# A minibinder for a Bacillales enoyl-CoA hydratase/carnithine racemase

Our target was an enoyl-CoA hydratase/carnithine racemase from Bacillales.

Target sequence: MQFQHIIYQISNNVLTITLNRESTYNALSTDTKLELQQAFQQGEQDQSVKAIVVTGAGERSFCSGQDLSESKELTEELAQEWVNEFDQLYRVIRSVQKPIIASINGYAVGSGLQLAMLADIRIGVASAKFAMTEINVGLACIIGTTMFWEIMGRSRTTDLILSGRMLTAEEAEQYGLITRLVPDHTTLKEETTKLAFELAAKPPVALSSNKKWFNYLTEENFNHCMDFAREAHKIGYASGEPQEMMRKFFAK

Starting binder: RTFDEAFEEAYDRLTPEQQEAIDTFMVSFGSNQHIFFGDDDDDDDVTDEDVDAFVDAFKDDFEAQGFSLDLARDAFKRIARGLRRFRRRR

Co-folded model of the target and the binder:
């Protein structure tokens, strides 16, 4: 398999998927989303893969979310295409029955944080930062709200979503967004590898049964939030707010 | 050498505080260097005056995030200058 925007590596029954657009903060272009979808599907089907790690290249960012630079003009049609691309990607990841670890090496923002939330276990480095920044670009955050509600509860979730504020890694651990916090990138790599090997050694039928149940518990809300997100984006683009934010980038 | 490699070279020359300002701004607005500075297919230079106009357009956003406008201006200008040198060598 030839990938241009991710690194796909298998070692000792662990697949590591590395987002590899470092200078863009590992942003998710359409091609990157397609490659991720393909990587998770291939890893699920490969009998030599027992656990999956997703991480970002470098030390700056895990994933900064949707790559807004894909077009100079942000239209409702493009935004609907992006929602459909995330819908497909997220369904593929949710269907994975092997354990998934997010090794959060830096910024996890917007749909990048949503990607991390689709993992079963999240390990974060102390320098990592977390945010849902859709409000800053004139967009509602429907999918992220749905994911965080069950973890952080109403008050922390509405604060994060409405303010767009940046959480520290310590706050993310206190809120349950990550369950393991490590001091530096060397330790992050070591602890991620250790956990991946531990999960790879677990009984695969039992893991699969647990993963199916995790998906079942959240599937109806996931379907509902995807439908609502499309409608919220229509309303948002009719308002002109996302377009105005985009014009500020071209104010030169 | 590519546009993205040239960006990283210029970024690496920034102070840690300037790097943080670039990083925080980029991720807070779902943005990256391609929006502001172009890519391999773009021959247009970003001038110091273009940076001034950009920083002024986001003045309230930079201040709300706690960054001085002077720090942000210098950071973006140093990147722009590095990328202008890259384009001239092409």
């Amino acid at each position: 398999m030839q990938f241009q925007h991710i690194i796909y590596q298998i070692s000792n029954n662990v697949l590591t998927i590395t987002l590899n657009r470092e200078s863009t903060y590992n942003a998710l272009s359409t091609d990157t989303k397609l490659e991720l979808q393909q990587a998770f599907q291939q890893g699920e089907q490969d009998q030599s893969v027992k656990a999956i790690v997703v991480t970002g290249a470098g030390e700056r960012s895990f994933c900064s979310g949707q790559d807004l630079s894909e077009s100079k003009e942000l239209t409702e049609e493009l935004a609907q295409e992006w929602v459909n691309e995330f819908d497909q990607l997220y369904r593929v990841i949710r269907s994975v029955q092997k354990p998934i670890i997010a090794s959060i090496n830096g910024y996890a923002v917007g749909s990048g944080l949503q990607l991390a939330m689709l993992a079963d276990i999240r390990i974060g480095v102390a320098s990592a930062k977390f945010a849902m920044t859709e409000i800053n670009v004139g967009l509602a955050c429907i999918i992220g709200t749905t994911m965080f509600w069950e973890i952080m509860g109403r008050s922390r979730t509405t604060d994060l979503i409405l303010s767009g504020r940046m959480l520290t890694a310590e706050e993310a651990e206190q809120y349950g967004l990550i369950t393991r916090l490590v001091p530096d990138h060397t330790t992050l790599k070591e602890e991620t590898t250790k956990l991946a090997f531990e999960l790879a050694a677990k009984p695969p039928v039992a893991l699969s049964s647990n993963k199916k149940w995790f998906n079942y518990l959240t599937e109806e809300n996931f379907n509902h939030c995807m439908d609502f997100a499309r409608e919220a984006h229509k309303i948002g683009y009719a308002s002109g707010e996302p377009q105005e934010m985009m014009r500020k980038f071209f104010a030169k | 050498r590519t546009f993205d490699e040239a960006f990283e070279e210029a970024y690496d020359r920034l102070t840690p505080e300037q790097q943080e300002a670039i990083d925080t701004f980029m991720v807070s607005f779902g943005s990256n260097q391609h929006i502001f500075f172009g890519d391999d297919d773009d021959d247009d230079d970003v001038t110091d005056e273009d940076v001034d106009a950009f920083v002024d357009a986001f003045k309230d956003d930079f201040e709300a995030q706690g960054f001085s406008l002077d720090l942000a201006r210098d950071a973006f200008k140093r990147i722009a200058r590095g990328l202008r040198r890259f384009r001239r060598r092409r």

Every structure and binding effect here came from computational prediction, and none was measured.

## The target's Phe249 patch and Arg60 loop

The first candidate carried two swaps in the binder, I35M and D50E, and was predicted to be a better binder than the starting design. The binder's Ile35 had rested against Leu68, Ser69 and Phe249 of the target. Methionine, longer and more flexible, kept those neighbours and also reached the target's Met246 and Phe250. Binder position 50 lay against the target's Lys252 before and after.

Wider hydrophobic coverage was a tempting explanation, but the swaps came together, so neither could claim the credit. Both were carried forward into the reference, meaning the best design so far, on which each new candidate was built.

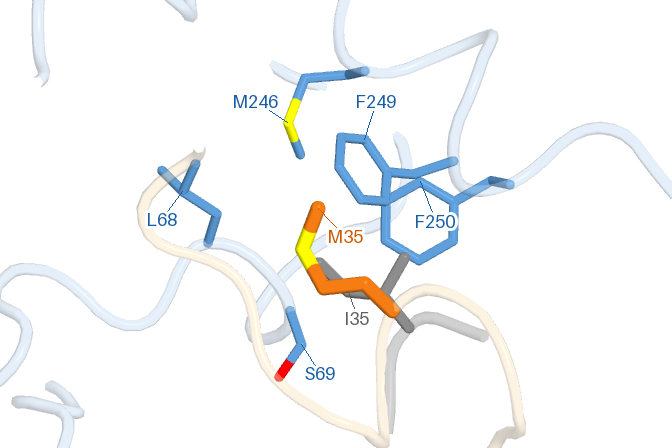
I35M beside the target's Leu68, Ser69, Met246, Phe249 and Phe250, with the old side chain gray, the new one orange and target residues blue. Throughout, dashed lines are the polar contacts of just the one model drawn; a bond that most other predictions lack is treated as absent in the text.

The next candidate, with D23T and E50F, was predicted to bind far less tightly than the reference. The binder's Asp23 had hydrogen-bonded to the target's Tyr25, touched its Tyr107 and formed a salt bridge with its Arg60. Threonine kept the tyrosine contacts but let go of the arginine, which also lost its hydrogen bond from the binder's Tyr11. The binder's Phe50 still met the target's Lys252, now without a complementary charge. Removing acids beside basic residues probably hurt, and the reference stood.

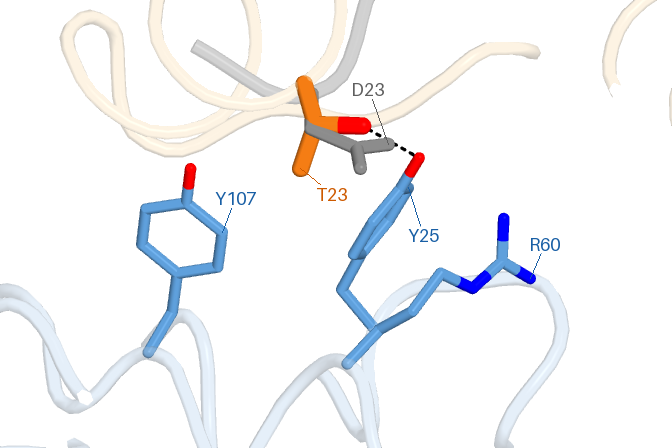
D23T with the target's Tyr25, Arg60 and Tyr107.

## The binder's central loop and fourth helix

Following F29Y and N32S, the modelled complex showed impaired binding. Just ahead of the loop, the binder's Tyr29 stayed against the target's Asn136, Met245 and Phe249 but lost Val137. In the loop, the binder's Asn32 had hydrogen-bonded to the target's Asp67, whereas the shorter serine bonded to the target's Ser69. Perhaps the tyrosine hydroxyl suited its largely nonpolar surroundings poorly, or perhaps the original hydrogen bond mattered. Neither swap was kept.

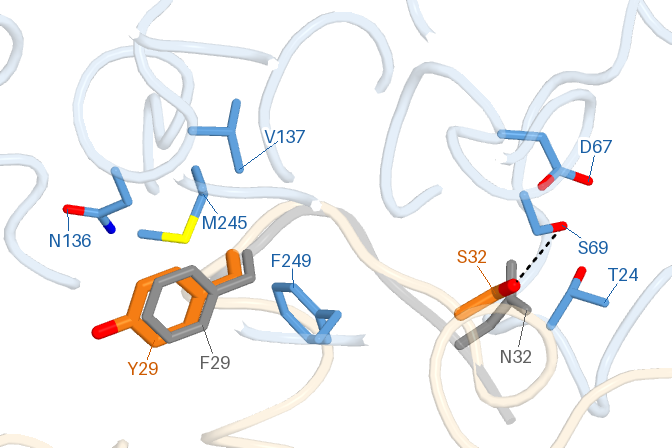
F29Y and N32S among target residues including Asp67, Ser69, Asn136 and Val137.

Put simply, V46D with F54Y was expected to make the binder stick less tightly. The binder's Asp46 turned a simple contact with the target's Lys252 into a salt bridge. Meanwhile, the ring at binder position 54 left the target's Phe249 for that same lysine. The new charge pair apparently could not repay the lost aromatic contact, and the reference stayed.

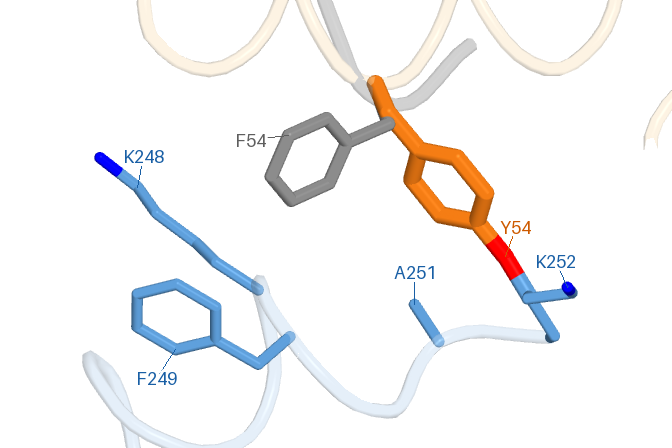
F54Y with the target's Lys248, Phe249, Ala251 and Lys252.

The computed outcome of E8D and F58N for engagement of the target was a loss. The shorter acid at binder position 8 preserved the salt bridge to the target's Arg60 and hydrogen-bonded to its Ser23. The binder's Phe58 had lain across the target's Met245, Lys248 and Phe249, while asparagine offered only a hydrogen bond to the Lys248 backbone. New polar contacts, here and elsewhere, seemed a poor trade for a broad nonpolar surface. This pair was dropped too.

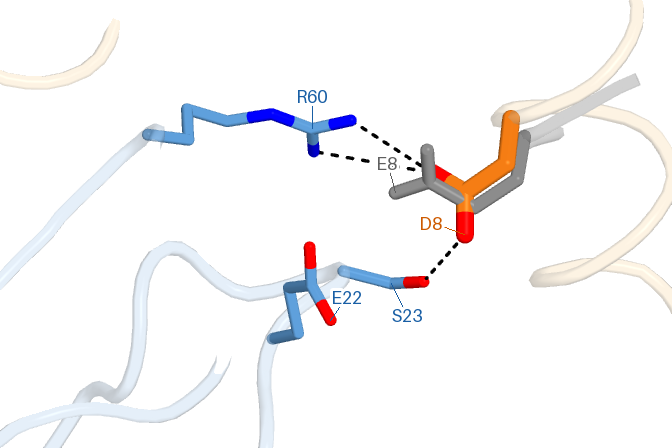
E8D with the target's Glu22, Ser23 and Arg60.

## Around the binder's third helix

S31V and M35I gave what was predicted to be a better binder than the reference. The binder's Ser31 had touched the target's Phe249, and valine reached its Leu68 as well. Binder position 35, back to isoleucine, gave up the target's Leu68 and Met246 while holding its Ser69, Phe249 and Phe250.

A small hydrophobic residue plausibly suited the space between a leucine and a phenylalanine, although valine was never tested alone. Notice that the design advanced without methionine's extra reach. This candidate became the reference, carrying Val31, Ile35 and the earlier Glu50.

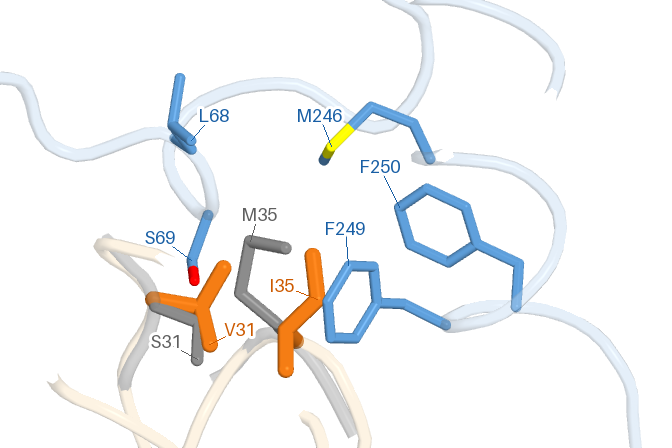
M35I and S31V with the target's Leu68, Ser69, Met246, Phe249 and Phe250.

The candidate with Q33V and I35Q was computed to bind far less tightly than this new reference. The binder's Gln33 had hydrogen-bonded to the target's Ser23, which valine only grazed. The binder's Gln35 kept all of isoleucine's neighbours and even added the target's Leu68, but it set a polar amide against hydrophobic side chains. Each position had probably received chemistry that fitted its surroundings poorly, and both swaps were discarded.

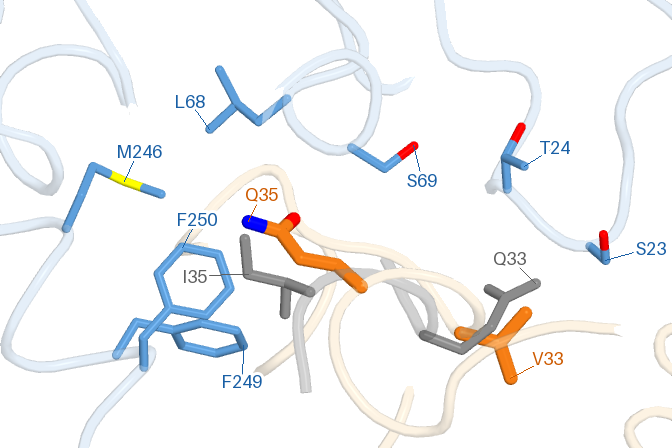
I35Q and Q33V among target residues including Ser23, Thr24, Leu68, Phe249 and Phe250.

After F36D and D61E, the complex showed severely impaired binding in the prediction. Both original binder residues had only brushed the target. Asp36 made no lasting contact, while Glu61 gained a salt bridge to the target's Lys248.

Those local changes hardly explained so large a loss. Farther away, the binder's Phe29 lost the target's Val137, its Gln33 lost the hydrogen bond to the target's Ser23, and its Glu8 came near the target's like-charged Glu22. The binder may have settled differently as a whole. The reference was retained.

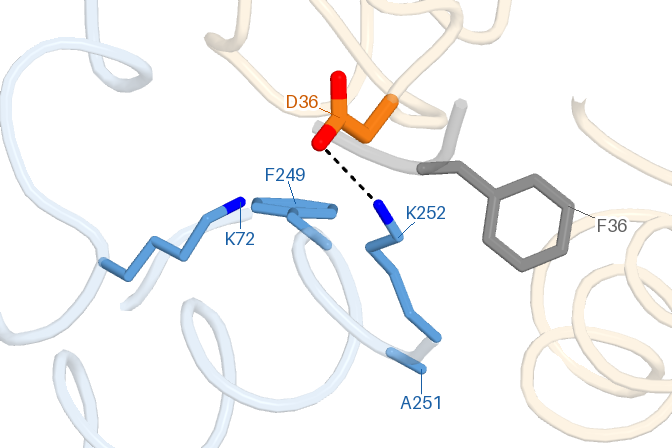
F36D with the target's Lys72, Phe249, Ala251 and Lys252.

In plain terms, F25Y with F36I was predicted to loosen the binder's grip. The binder's Tyr25 still leaned on the target's Phe249, and its Ile36 skimmed that ring while losing faint contacts with the target's Ala251 and Lys252. The contacts offered no clear cause, and neither swap went forward.

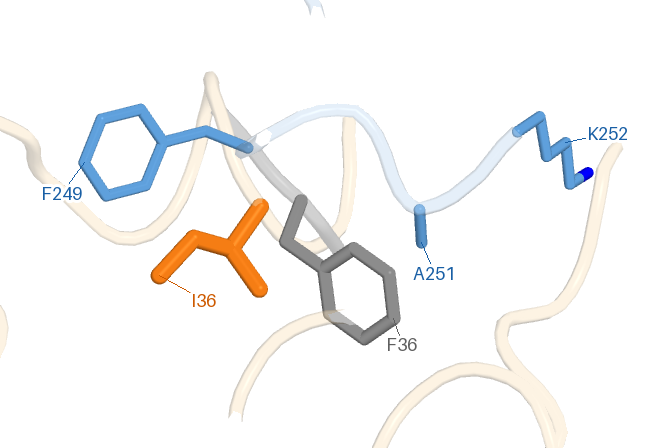
F36I with the target's Phe249, Ala251 and Lys252.

## The binder's second helix

For D23N with F54K, the predicted result was a large loss of target engagement. The binder's Asn23 kept the hydrogen bond to the target's Tyr25 and stayed against its Arg60 and Tyr107, but carried no charge. The binder's Lys54 replaced ring-to-ring contact with a hydrogen bond to the backbone of the target's Phe249, which also lost touch with the binder's Phe25. Either the missing charge or the disrupted aromatic cluster could have been responsible, and the pair was set aside.

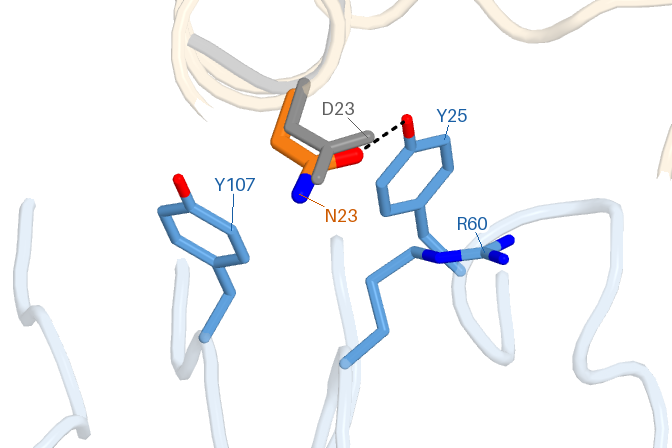
D23N with the target's Tyr25, Arg60 and Tyr107.

D23N, this time with F25Y, was expected to make a far poorer binder than the reference. Asparagine again preserved the contacts at binder position 23. The binder's Tyr25 had no stable partner on the target, and its Phe54 came away from the target's Phe249.

Every candidate that removed the binder's Asp23 had now fared much worse, suggesting that negative charge near the target's Arg60 mattered even when the reference showed no direct salt bridge from that position. Each had carried a second swap, however. The reference held.

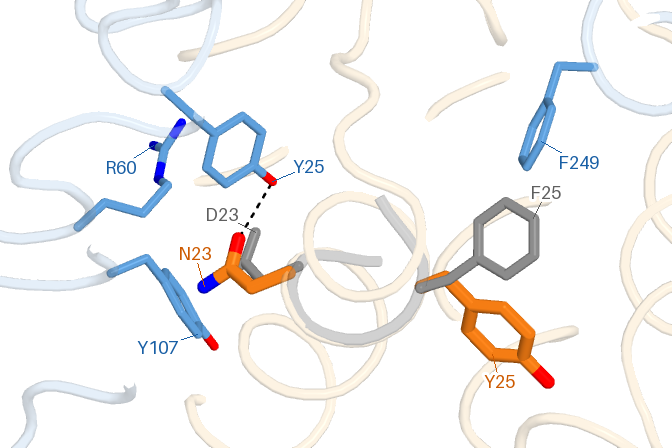
D23N and F25Y with the target's Tyr25, Arg60, Tyr107 and Phe249.

The F29L and E50D candidate bound less tightly than the reference in the prediction. The binder's Phe29 had spanned the target's Asn136, Val137 and Phe249, whereas leucine reached only Phe249. The binder's Asp50 no longer stayed against the target's Lys252. Both side chains had become shorter, so lost reach was a reasonable reading, and neither was adopted.

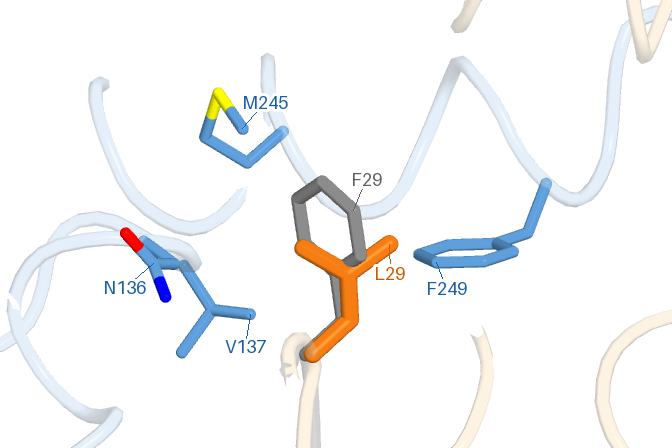
F29L with the target's Asn136, Val137, Met245 and Phe249.

Following V27M and Q33H, the modelled complex showed improved binding. The binder's Met27 stayed against the target's Tyr25 and Tyr107 and exchanged the target's Val109 for its Ser64. The binder's His33 sat against the target's Ser23 and hydrogen-bonded to its backbone, where glutamine had bonded to that serine and touched the neighbouring Thr24.

Flexible methionine may have fitted the tyrosine rings better, while histidine preserved a polar link. The two shared the credit, and both entered the reference.

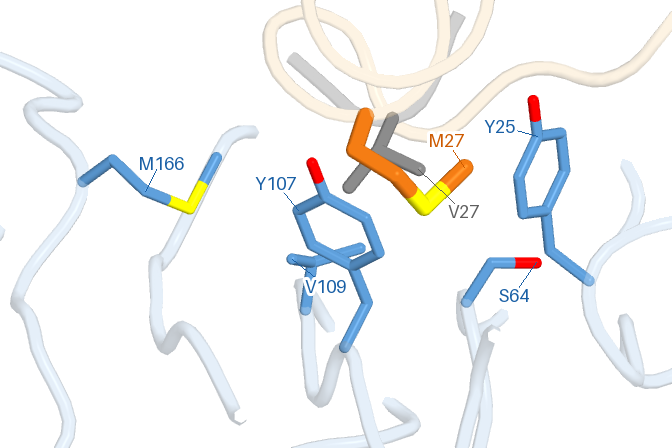
V27M with the target's Tyr25, Ser64, Tyr107, Val109 and Met166.

Simply put, M27K with F29Y was predicted to make the binder stick far less tightly. The binder's Lys27 remained against the target's Tyr25 and Tyr107 but lost its Ser64, and the binder's Asp23 slipped off that same Tyr107. The binder's Tyr29 kept phenylalanine's partners, including the target's Val137, so losing that contact could not explain both F29Y results. More plausibly, partly burying a charge or a hydroxyl cost favourable interactions with water. Neither swap was kept.

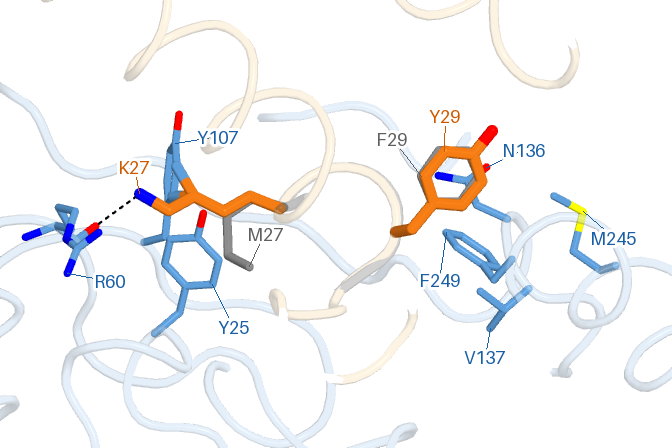
F29Y and M27K among target residues including Tyr25, Tyr107, Asn136, Val137 and Phe249.

## The whole interface

The best design overall was the candidate that introduced V27M and Q33H. It also carried S31V and D50E, with position 35 back at isoleucine, and was predicted to bind far better than the start, through a confidently modelled interface.

Final binder: RTFDEAFEEAYDRLTPEQQEAIDTFMMSFGVNHHIFFGDDDDDDDVTDEEVDAFVDAFKDDFEAQGFSLDLARDAFKRIARGLRRFRRRR

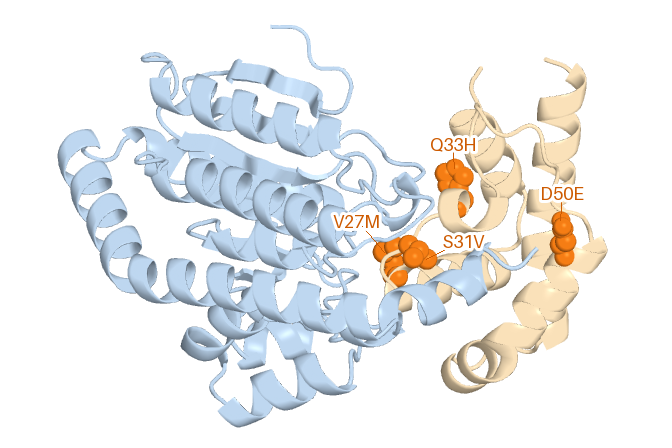
The final complex, with the target pale blue, the binder pale orange and side chains that differ from the start as orange spheres.

So what did this target want? Because swaps always came in pairs, the answer for any single position remained an inference. The predictions favoured a hydrophobic cluster around the target's Phe249, supplied by the binder's Phe25, Phe29, Phe54 and Phe58, with valine at 31, isoleucine or methionine at 35, and Phe36 at the edge. Beside the target's Tyr25, Arg60 and Tyr107, they favoured aspartate at binder position 23 and a nonpolar side chain such as methionine at 27.

Around those patches, the favoured design kept polar partners: the binder's Glu8 with the target's Arg60, its Asn32 with the target's Asp67, its His33 with the target's Ser23, and its Glu50 beside the target's Lys252. The predictions went against candidates that neutralised the binder's Asp23, shrank its phenylalanines or added hydroxyls to them, or put polar groups into the hydrophobic contacts, even when a new hydrogen bond or salt bridge came in return.